Side-chain recognition between a minibinder and an AsnC family regulator

The target was an AsnC family transcriptional regulator from Ahrensia, possibly a single domain of it.

Target sequence: MQCVFVQIRCKPGTGYEVADEIAKREIHSELYSTSGDYDLLMKMYLAEDKDIGKFINDHVLDIKGIERTYTTLTFKAF

Starting binder sequence: SRRRARIRELLRSFIRRARRFLEEAGADEYLRRAIEAGARIARNSSGLSVQEVSLRLDSLLSRVTDGAARGEPVDYDQ

The two are predicted to dock like this:
């Protein structure tokens, strides 16, 4: 399993709608509202053989209200 | 009650996500124990808000998925 964090920037006023859609799609393990340049932080897992870029394109970027995502891969938890 | 229905839906969502993550990893024993632990969180939720139950289930999902990925023991009781 790959552990991945995705920061999500939402159009003004759409943050709750985007979070609700992510929750309905059940693609996350954890999901938070955050301060700063991004509005949401999502933790998720993918099988080692899955293409992360393709997954984000197919399952995240078509959610209405998302302006931008930034994906951070992880290699080790301490 | 409305609260009980919301907690039941959170548990169902947790189970669906646990299956998605752990079945892809072939982690059947981790999945079985995660379902049992998630059910305990939902049953023993008196005194917790719906949001607190959601956070505990999400935390459990991450811990079990991490444990399965590394072949490590999991603290199912927190």
């Amino acid at each position: 399993m790959q552990c991945v964090f995705v920061q999500i920037r939402c159009k003004p006023g759409t943050g709750y709608e985007v979070a609700d859609e992510i929750a309905k799609r059940e693609i996350h393990s954890e999901l938070y509202s955050t301060s700063g340049d991004y509005d949401l932080l999502m933790k998720m897992y993918l099988a080692e053989d899955k293409d992360i870029g393709k997954f984000i394109n197919d399952h995240v970027l078509d959610i209405k209200g998302i302006e931008r995502t930034y994906t951070t891969l992880t290699f080790k938890a301490f | 009650s409305r609260r009980r229905a919301r907690i039941r839906e959170l548990l169902r969502s947790f189970i669906r996500r646990a299956r998605r993550f752990l079945e892809e990893a072939g982690a059947d024993e981790y999945l079985r124990r995660a379902i049992e632990a998630g059910a305990r969180i939902a049953r023993n939720s008196s005194g917790l808000s719906v949001q607190e139950v959601s956070l505990r289930l999400d935390s459990l999902l991450s811990r079990v998925t991490d444990g399965a990925a590394r072949g490590e023991p999991v603290d199912y009781d927190q």

All structures and binding outcomes described here were computed rather than measured.

The first step changed binder phenylalanine 21 to methionine and threonine 65 to leucine, and predicted binding was improved. Phe21, in the first helix, had rested against the target's Met1, His28, Ser29 and Tyr45, whereas methionine only grazed that region. In the third helix, Leu65 kept threonine's contact with target Tyr45 and also reached Met1. Leucine may have suited these hydrophobic neighbors better, or flexible methionine may have eased crowding, but neither edit was tested alone. Both entered the working design.

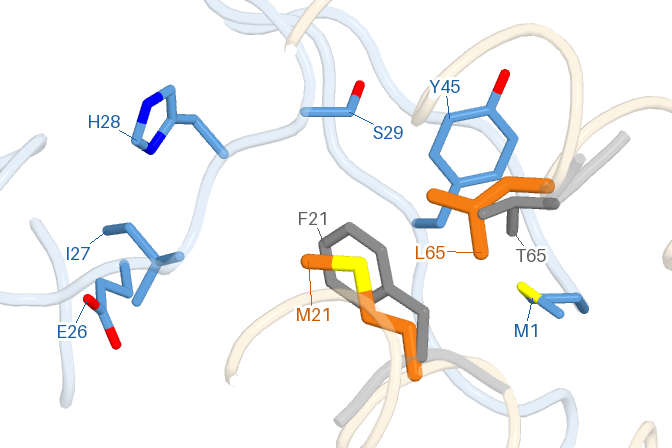
Phenylalanine 21 to methionine and threonine 65 to leucine near target Met1, His28 and Tyr45, with old side chains gray, new ones orange and target residues blue. Here and below, any dashes link polar atoms that lie close in one sampled model; the text counts only contacts that most of the models share.

Next, binder glutamate 9 to leucine was combined with serine 62 to threonine. The pair was predicted to be severely damaging, and no reliable bound arrangement emerged. Glu9 had made no lasting contact, but Ser62, in the third helix, had hydrogen-bonded to the target's strand residues Ser29 and Glu30 and, through its backbone, to Tyr45. Suspicion therefore fell on threonine's extra methyl group, although this step could not separate the edits. Neither was kept.

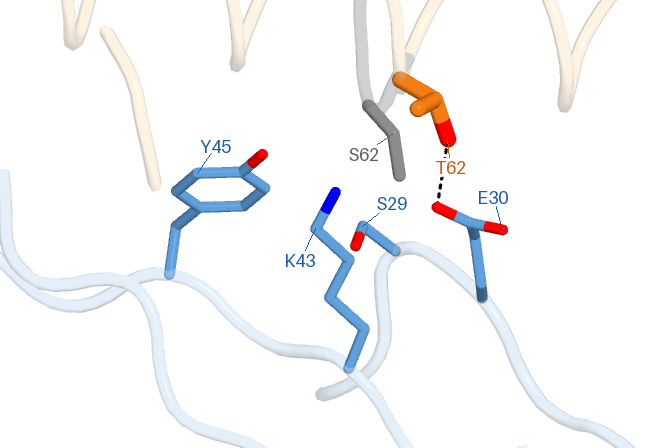
Serine 62 to threonine, with target Ser29, Glu30, Lys43 and Tyr45.

Changing binder aspartate 58 to asparagine was predicted to strengthen binding. Both residues lay against target Ser29 and Glu30, but the amide carried no charge, so it plausibly relieved repulsion from Glu30 while preserving the shape of the contact. Nearby in the third helix, Leu55 came into touch with target Tyr32, and Ser62 settled against Tyr45. Asn58 joined the working design.

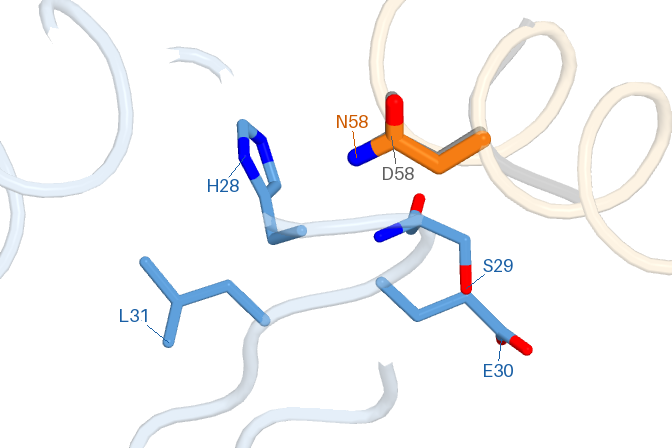
Aspartate 58 to asparagine, beside target Ser29 and Glu30.

Binder glutamate 23 to arginine was favored by the calculation. Neither side chain at this first-helix position held a contact with the target. Elsewhere, binder Ala25 gained contact with target Met1, Leu65 lost it, and Ser62 stopped pressing on Glu30 while still hydrogen-bonding to it. These shifts did not explain the gain, though a more positive binder may have suited the target's nearby glutamates. Arg23 was carried forward.

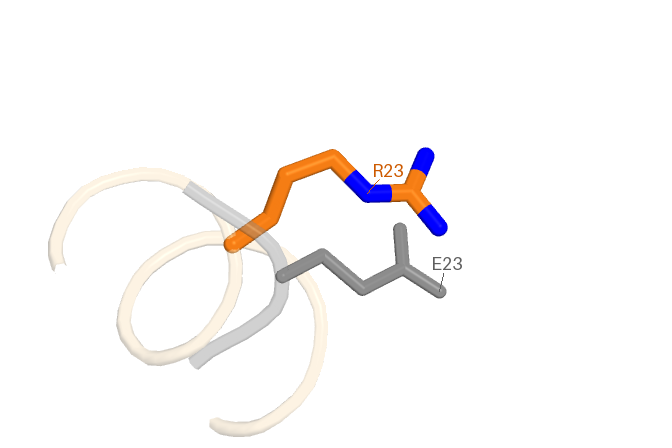
Glutamate 23 to arginine, with no target residue close enough to be drawn.

When binder arginine 16 to lysine was paired with leucine 61 to valine, predicted binding was greatly reduced, and the binder could not be placed with confidence. Arg16 had formed a salt bridge with Glu26 in a target loop, and Leu61 had leaned on target Ser29. Lysine retained the charge but lacked arginine's broad guanidinium group, while valine had less reach than leucine. Either change could have been responsible, and both were dropped.

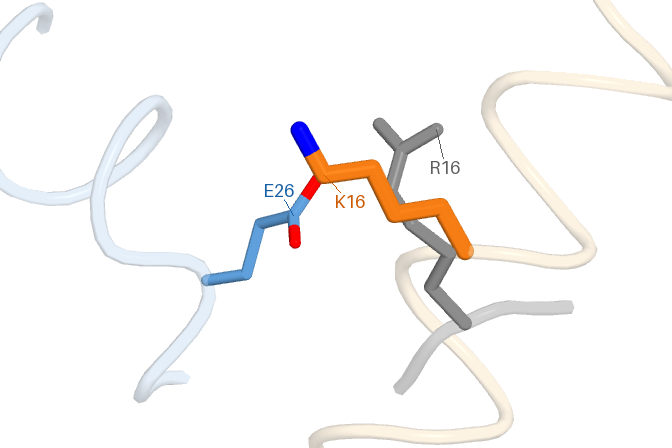
Arginine 16 to lysine, with target Glu26.

The following step made binder arginine 17 to tryptophan and arginine 20 to phenylalanine. It was strongly disfavored by the calculation, which found no convincing complex. Arg17 had lain against target Glu26 and His28, hydrogen-bonding to both the side chain and the backbone of His28, while Arg20 had bonded to the backbone of Glu26. The aromatic replacements offered bulk, but no positive charge and little hydrogen bonding, a likely mismatch for this polar loop. The working design kept both arginines.

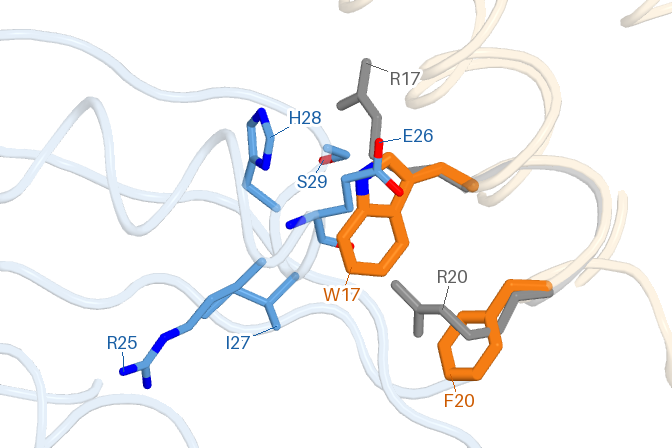
Arginine 17 to tryptophan and arginine 20 to phenylalanine, laid onto the earlier design's pose near target Glu26 and His28.

Binder glutamate 24 to tyrosine, together with serine 62 to valine, was predicted to weaken binding sharply and left the binder's position uncertain. Glu24 had only brushed target Ala47. Valine at 62 had no hydroxyl for bonding to target Ser29 and Glu30, and it shared threonine's branching close to the backbone. That made it the likelier cause, though the tyrosine could not be excluded. Both edits were discarded.

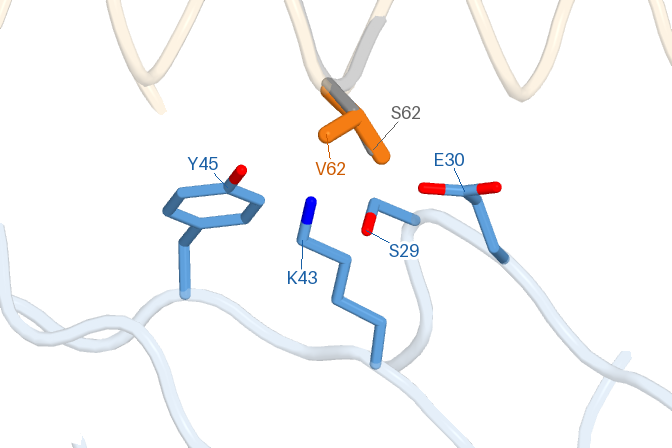
Serine 62 to valine, laid onto the earlier design's pose among target Ser29, Glu30, Lys43 and Tyr45.

With binder leucine 55 to isoleucine, predicted binding was essentially unchanged. Leucine had by then only a glancing contact with target Tyr32, and its isomer made no steady contact at all, suggesting that this edge of the interface contributed little. The working design stayed with Leu55.

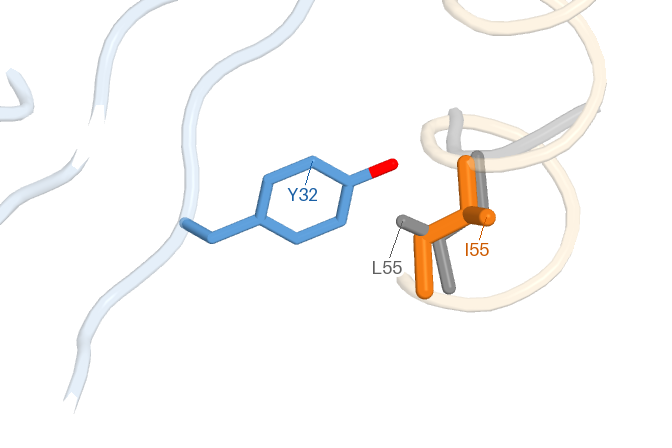
Leucine 55 to isoleucine, near target Tyr32.

Binder serine 13 to aspartate and arginine 16 to methionine were then made together, and were predicted to be highly damaging. No dependable complex remained. Ser13 had hydrogen-bonded to target Glu26, the same residue that Arg16 held in a salt bridge. The edits brought a negative charge toward that carboxylate and removed a positive one, so attraction may have given way to repulsion. Their separate shares were unknown, and neither was retained.

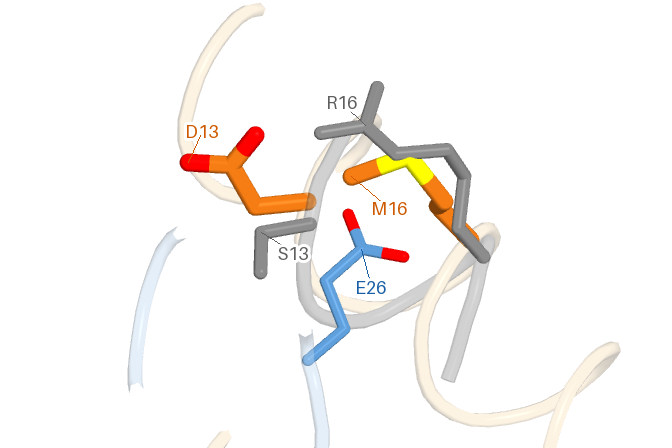
Serine 13 to aspartate and arginine 16 to methionine, with target Glu26.

On its own, binder arginine 17 to asparagine greatly reduced predicted binding, leaving no trustworthy placement. Asparagine could still donate hydrogen bonds, but it was neutral and probably too short to lie along target Glu26 and bond to His28 as arginine had. The edit was rejected, and it showed that losing Arg17 alone was enough to undo the modelled interface.

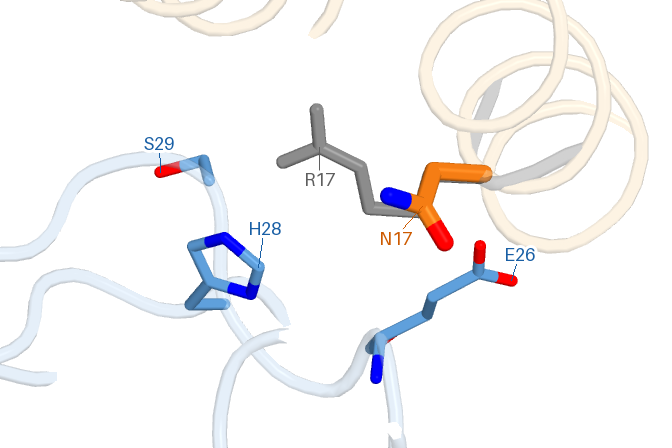
Arginine 17 to asparagine, laid onto the earlier design's pose beside target Glu26, His28 and Ser29.

The calculation strongly disfavored binder serine 62 to lysine. Lysine lay against target Glu30 but formed no salt bridge with it, and serine's hydrogen bonds to Ser29, Glu30 and Tyr45 were gone. Binder Asp66 gained a salt bridge with target Lys43, and Ala69 met Tyr45, but Arg17 lost its packing and side-chain bond with His28, and Asn58 left Ser29. The long side chain appeared to have shifted the binder out of its close fit. Ser62 was kept.

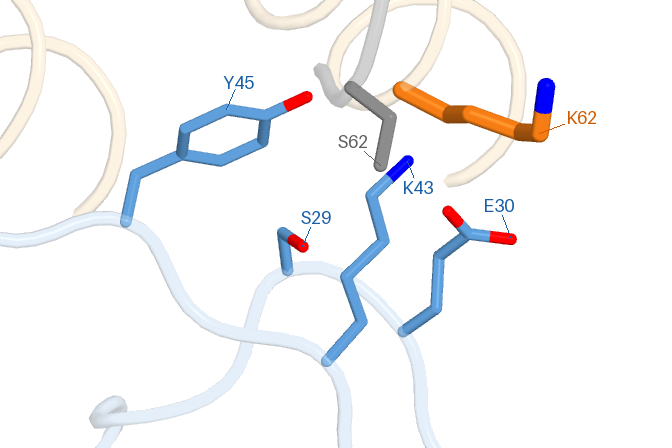
Serine 62 to lysine, with target Ser29, Glu30, Lys43 and Tyr45.

Another step combined binder arginine 17 to serine with alanine 69 to glutamate. Predicted binding was much reduced, and the complex was poorly defined. Like asparagine, serine presumably could not reach across to target His28, which may have accounted for the whole loss. Ala69, in the third helix, had touched target Met1, and the effect of a charge there could not be separated out. Neither edit went forward.

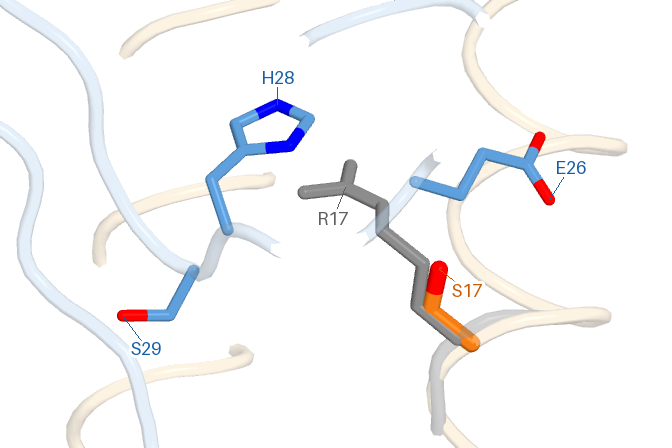
Arginine 17 to serine, laid onto the earlier design's pose near target Glu26, His28 and Ser29.

Binder arginine 16 to glutamine, made with alanine 69 to isoleucine, was predicted to weaken binding severely, and no clear docking was found. Neutral glutamine could not reproduce the salt bridge to target Glu26, while isoleucine, though hydrophobic like target Met1, may have been too bulky for the space alanine occupied. Every replacement of Arg16 had come with another edit, so its importance remained an inference. Both changes were set aside.

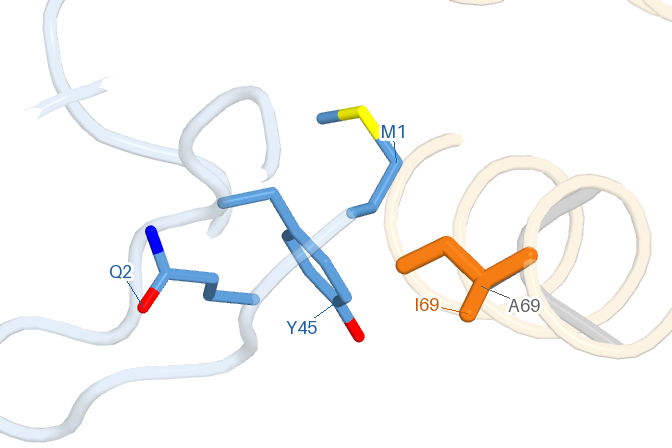
Alanine 69 to isoleucine, laid onto the earlier design's pose near target Met1, Gln2 and Tyr45.

Binder serine 62 to threonine, this time alone, was predicted to be very damaging. Threonine still hydrogen-bonded to target Ser29 and Glu30, but it now pressed against Glu30 and Lys43, and both the packing and the backbone hydrogen bond with Tyr45 disappeared. A hydroxyl was thus not sufficient. Together with the valine and lysine results, this suggested a site with little room for anything larger than serine, which stayed in place.

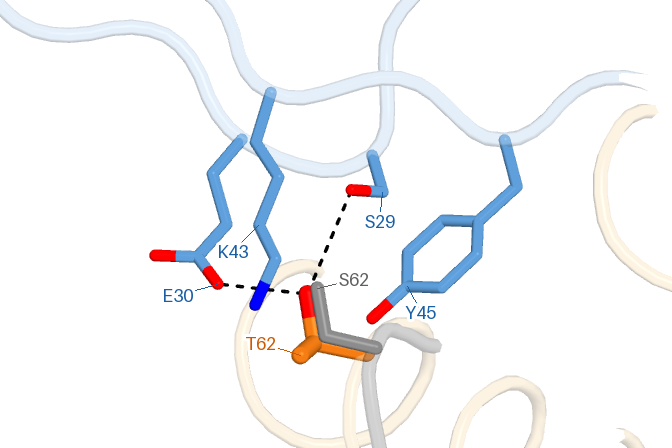
Serine 62 to threonine as a single edit, among target Ser29, Glu30, Lys43 and Tyr45.

The pairing of binder alanine 25 to arginine with aspartate 66 to asparagine was heavily disfavored by the calculation and gave no credible bound structure. Ala25 had sat against target Met1, where a long charged side chain might have been hard to accommodate. Asp66 had touched and hydrogen-bonded to target Tyr45, and in some designs had paired with Lys43. Removing its charge near a lysine could have been costly, unlike the same change at 58 beside a glutamate. Neither edit was isolated or adopted.

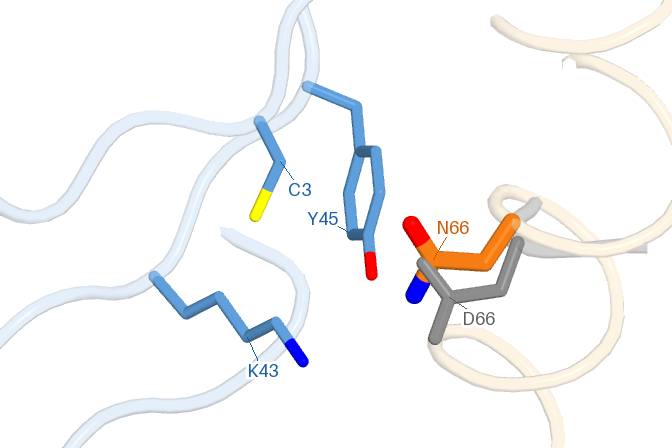
Aspartate 66 to asparagine, laid onto the earlier design's pose near target Lys43 and Tyr45.

Binder arginine 17 to lysine greatly reduced predicted binding. Lysine still lay against target Glu26, but all contact with His28 was lost. Positive charge alone was therefore insufficient, and the position seemed to need the reach and spread of hydrogen-bond donors that arginine provided. The working design was left as it was.

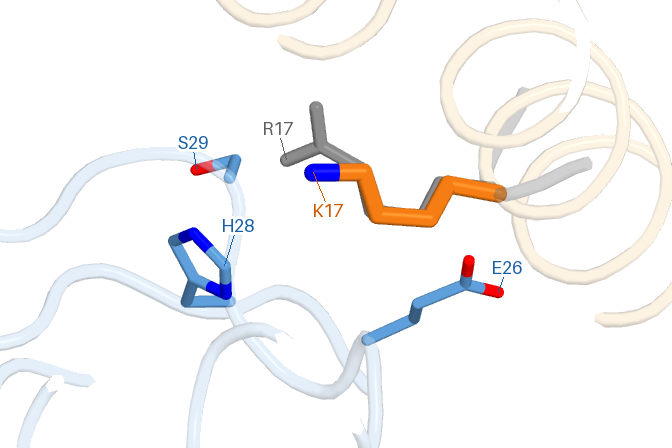
Arginine 17 to lysine, with target Glu26, His28 and Ser29.

The best design overall was the one reached at the fourth step, carrying Met21, Arg23, Asn58 and Leu65. Its interface was modelled with confidence, and its predicted binding was greatly improved over the start.

Final binder sequence: SRRRARIRELLRSFIRRARRMLREAGADEYLRRAIEAGARIARNSSGLSVQEVSLRLNSLLSRVLDGAARGEPVDYDQ

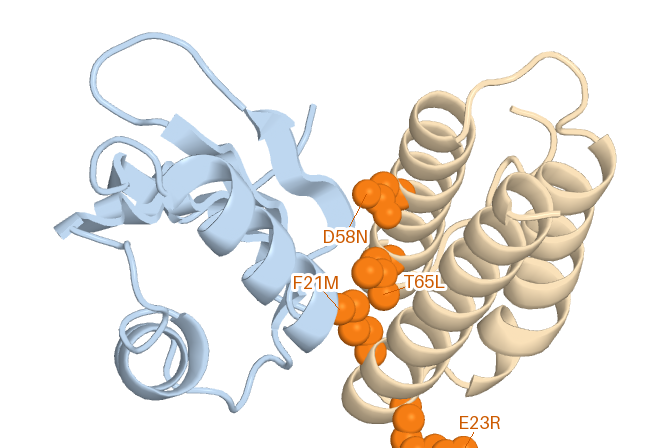
The whole final complex, with the target pale blue, the binder pale orange and the side chains that differ from the start as orange spheres.

The predictions favored a binder that held the target's Glu26 to His28 loop with its first helix, and the strand residues Ser29, Glu30 and Tyr45 with its third. The clearest requirements were arginine at binder position 17, bonding to His28, and serine at 62, small enough to bond to Ser29 and Glu30 while its backbone met Tyr45. The calculations also supported keeping Ser13, Arg16 and Arg20 as donors to Glu26, Leu61 against Ser29, Asp66 against Tyr45, and small Ala25 and Ala69 beside Met1, although these were changed only in paired edits. They preferred a neutral amide at 58, methionine at 21 together with leucine at 65, and arginine over glutamate at 23, while position 55 accepted leucine or isoleucine. What they counseled against was acidic side chains facing Glu26 or Glu30, extra bulk at 62, and replacing Arg17, even with lysine.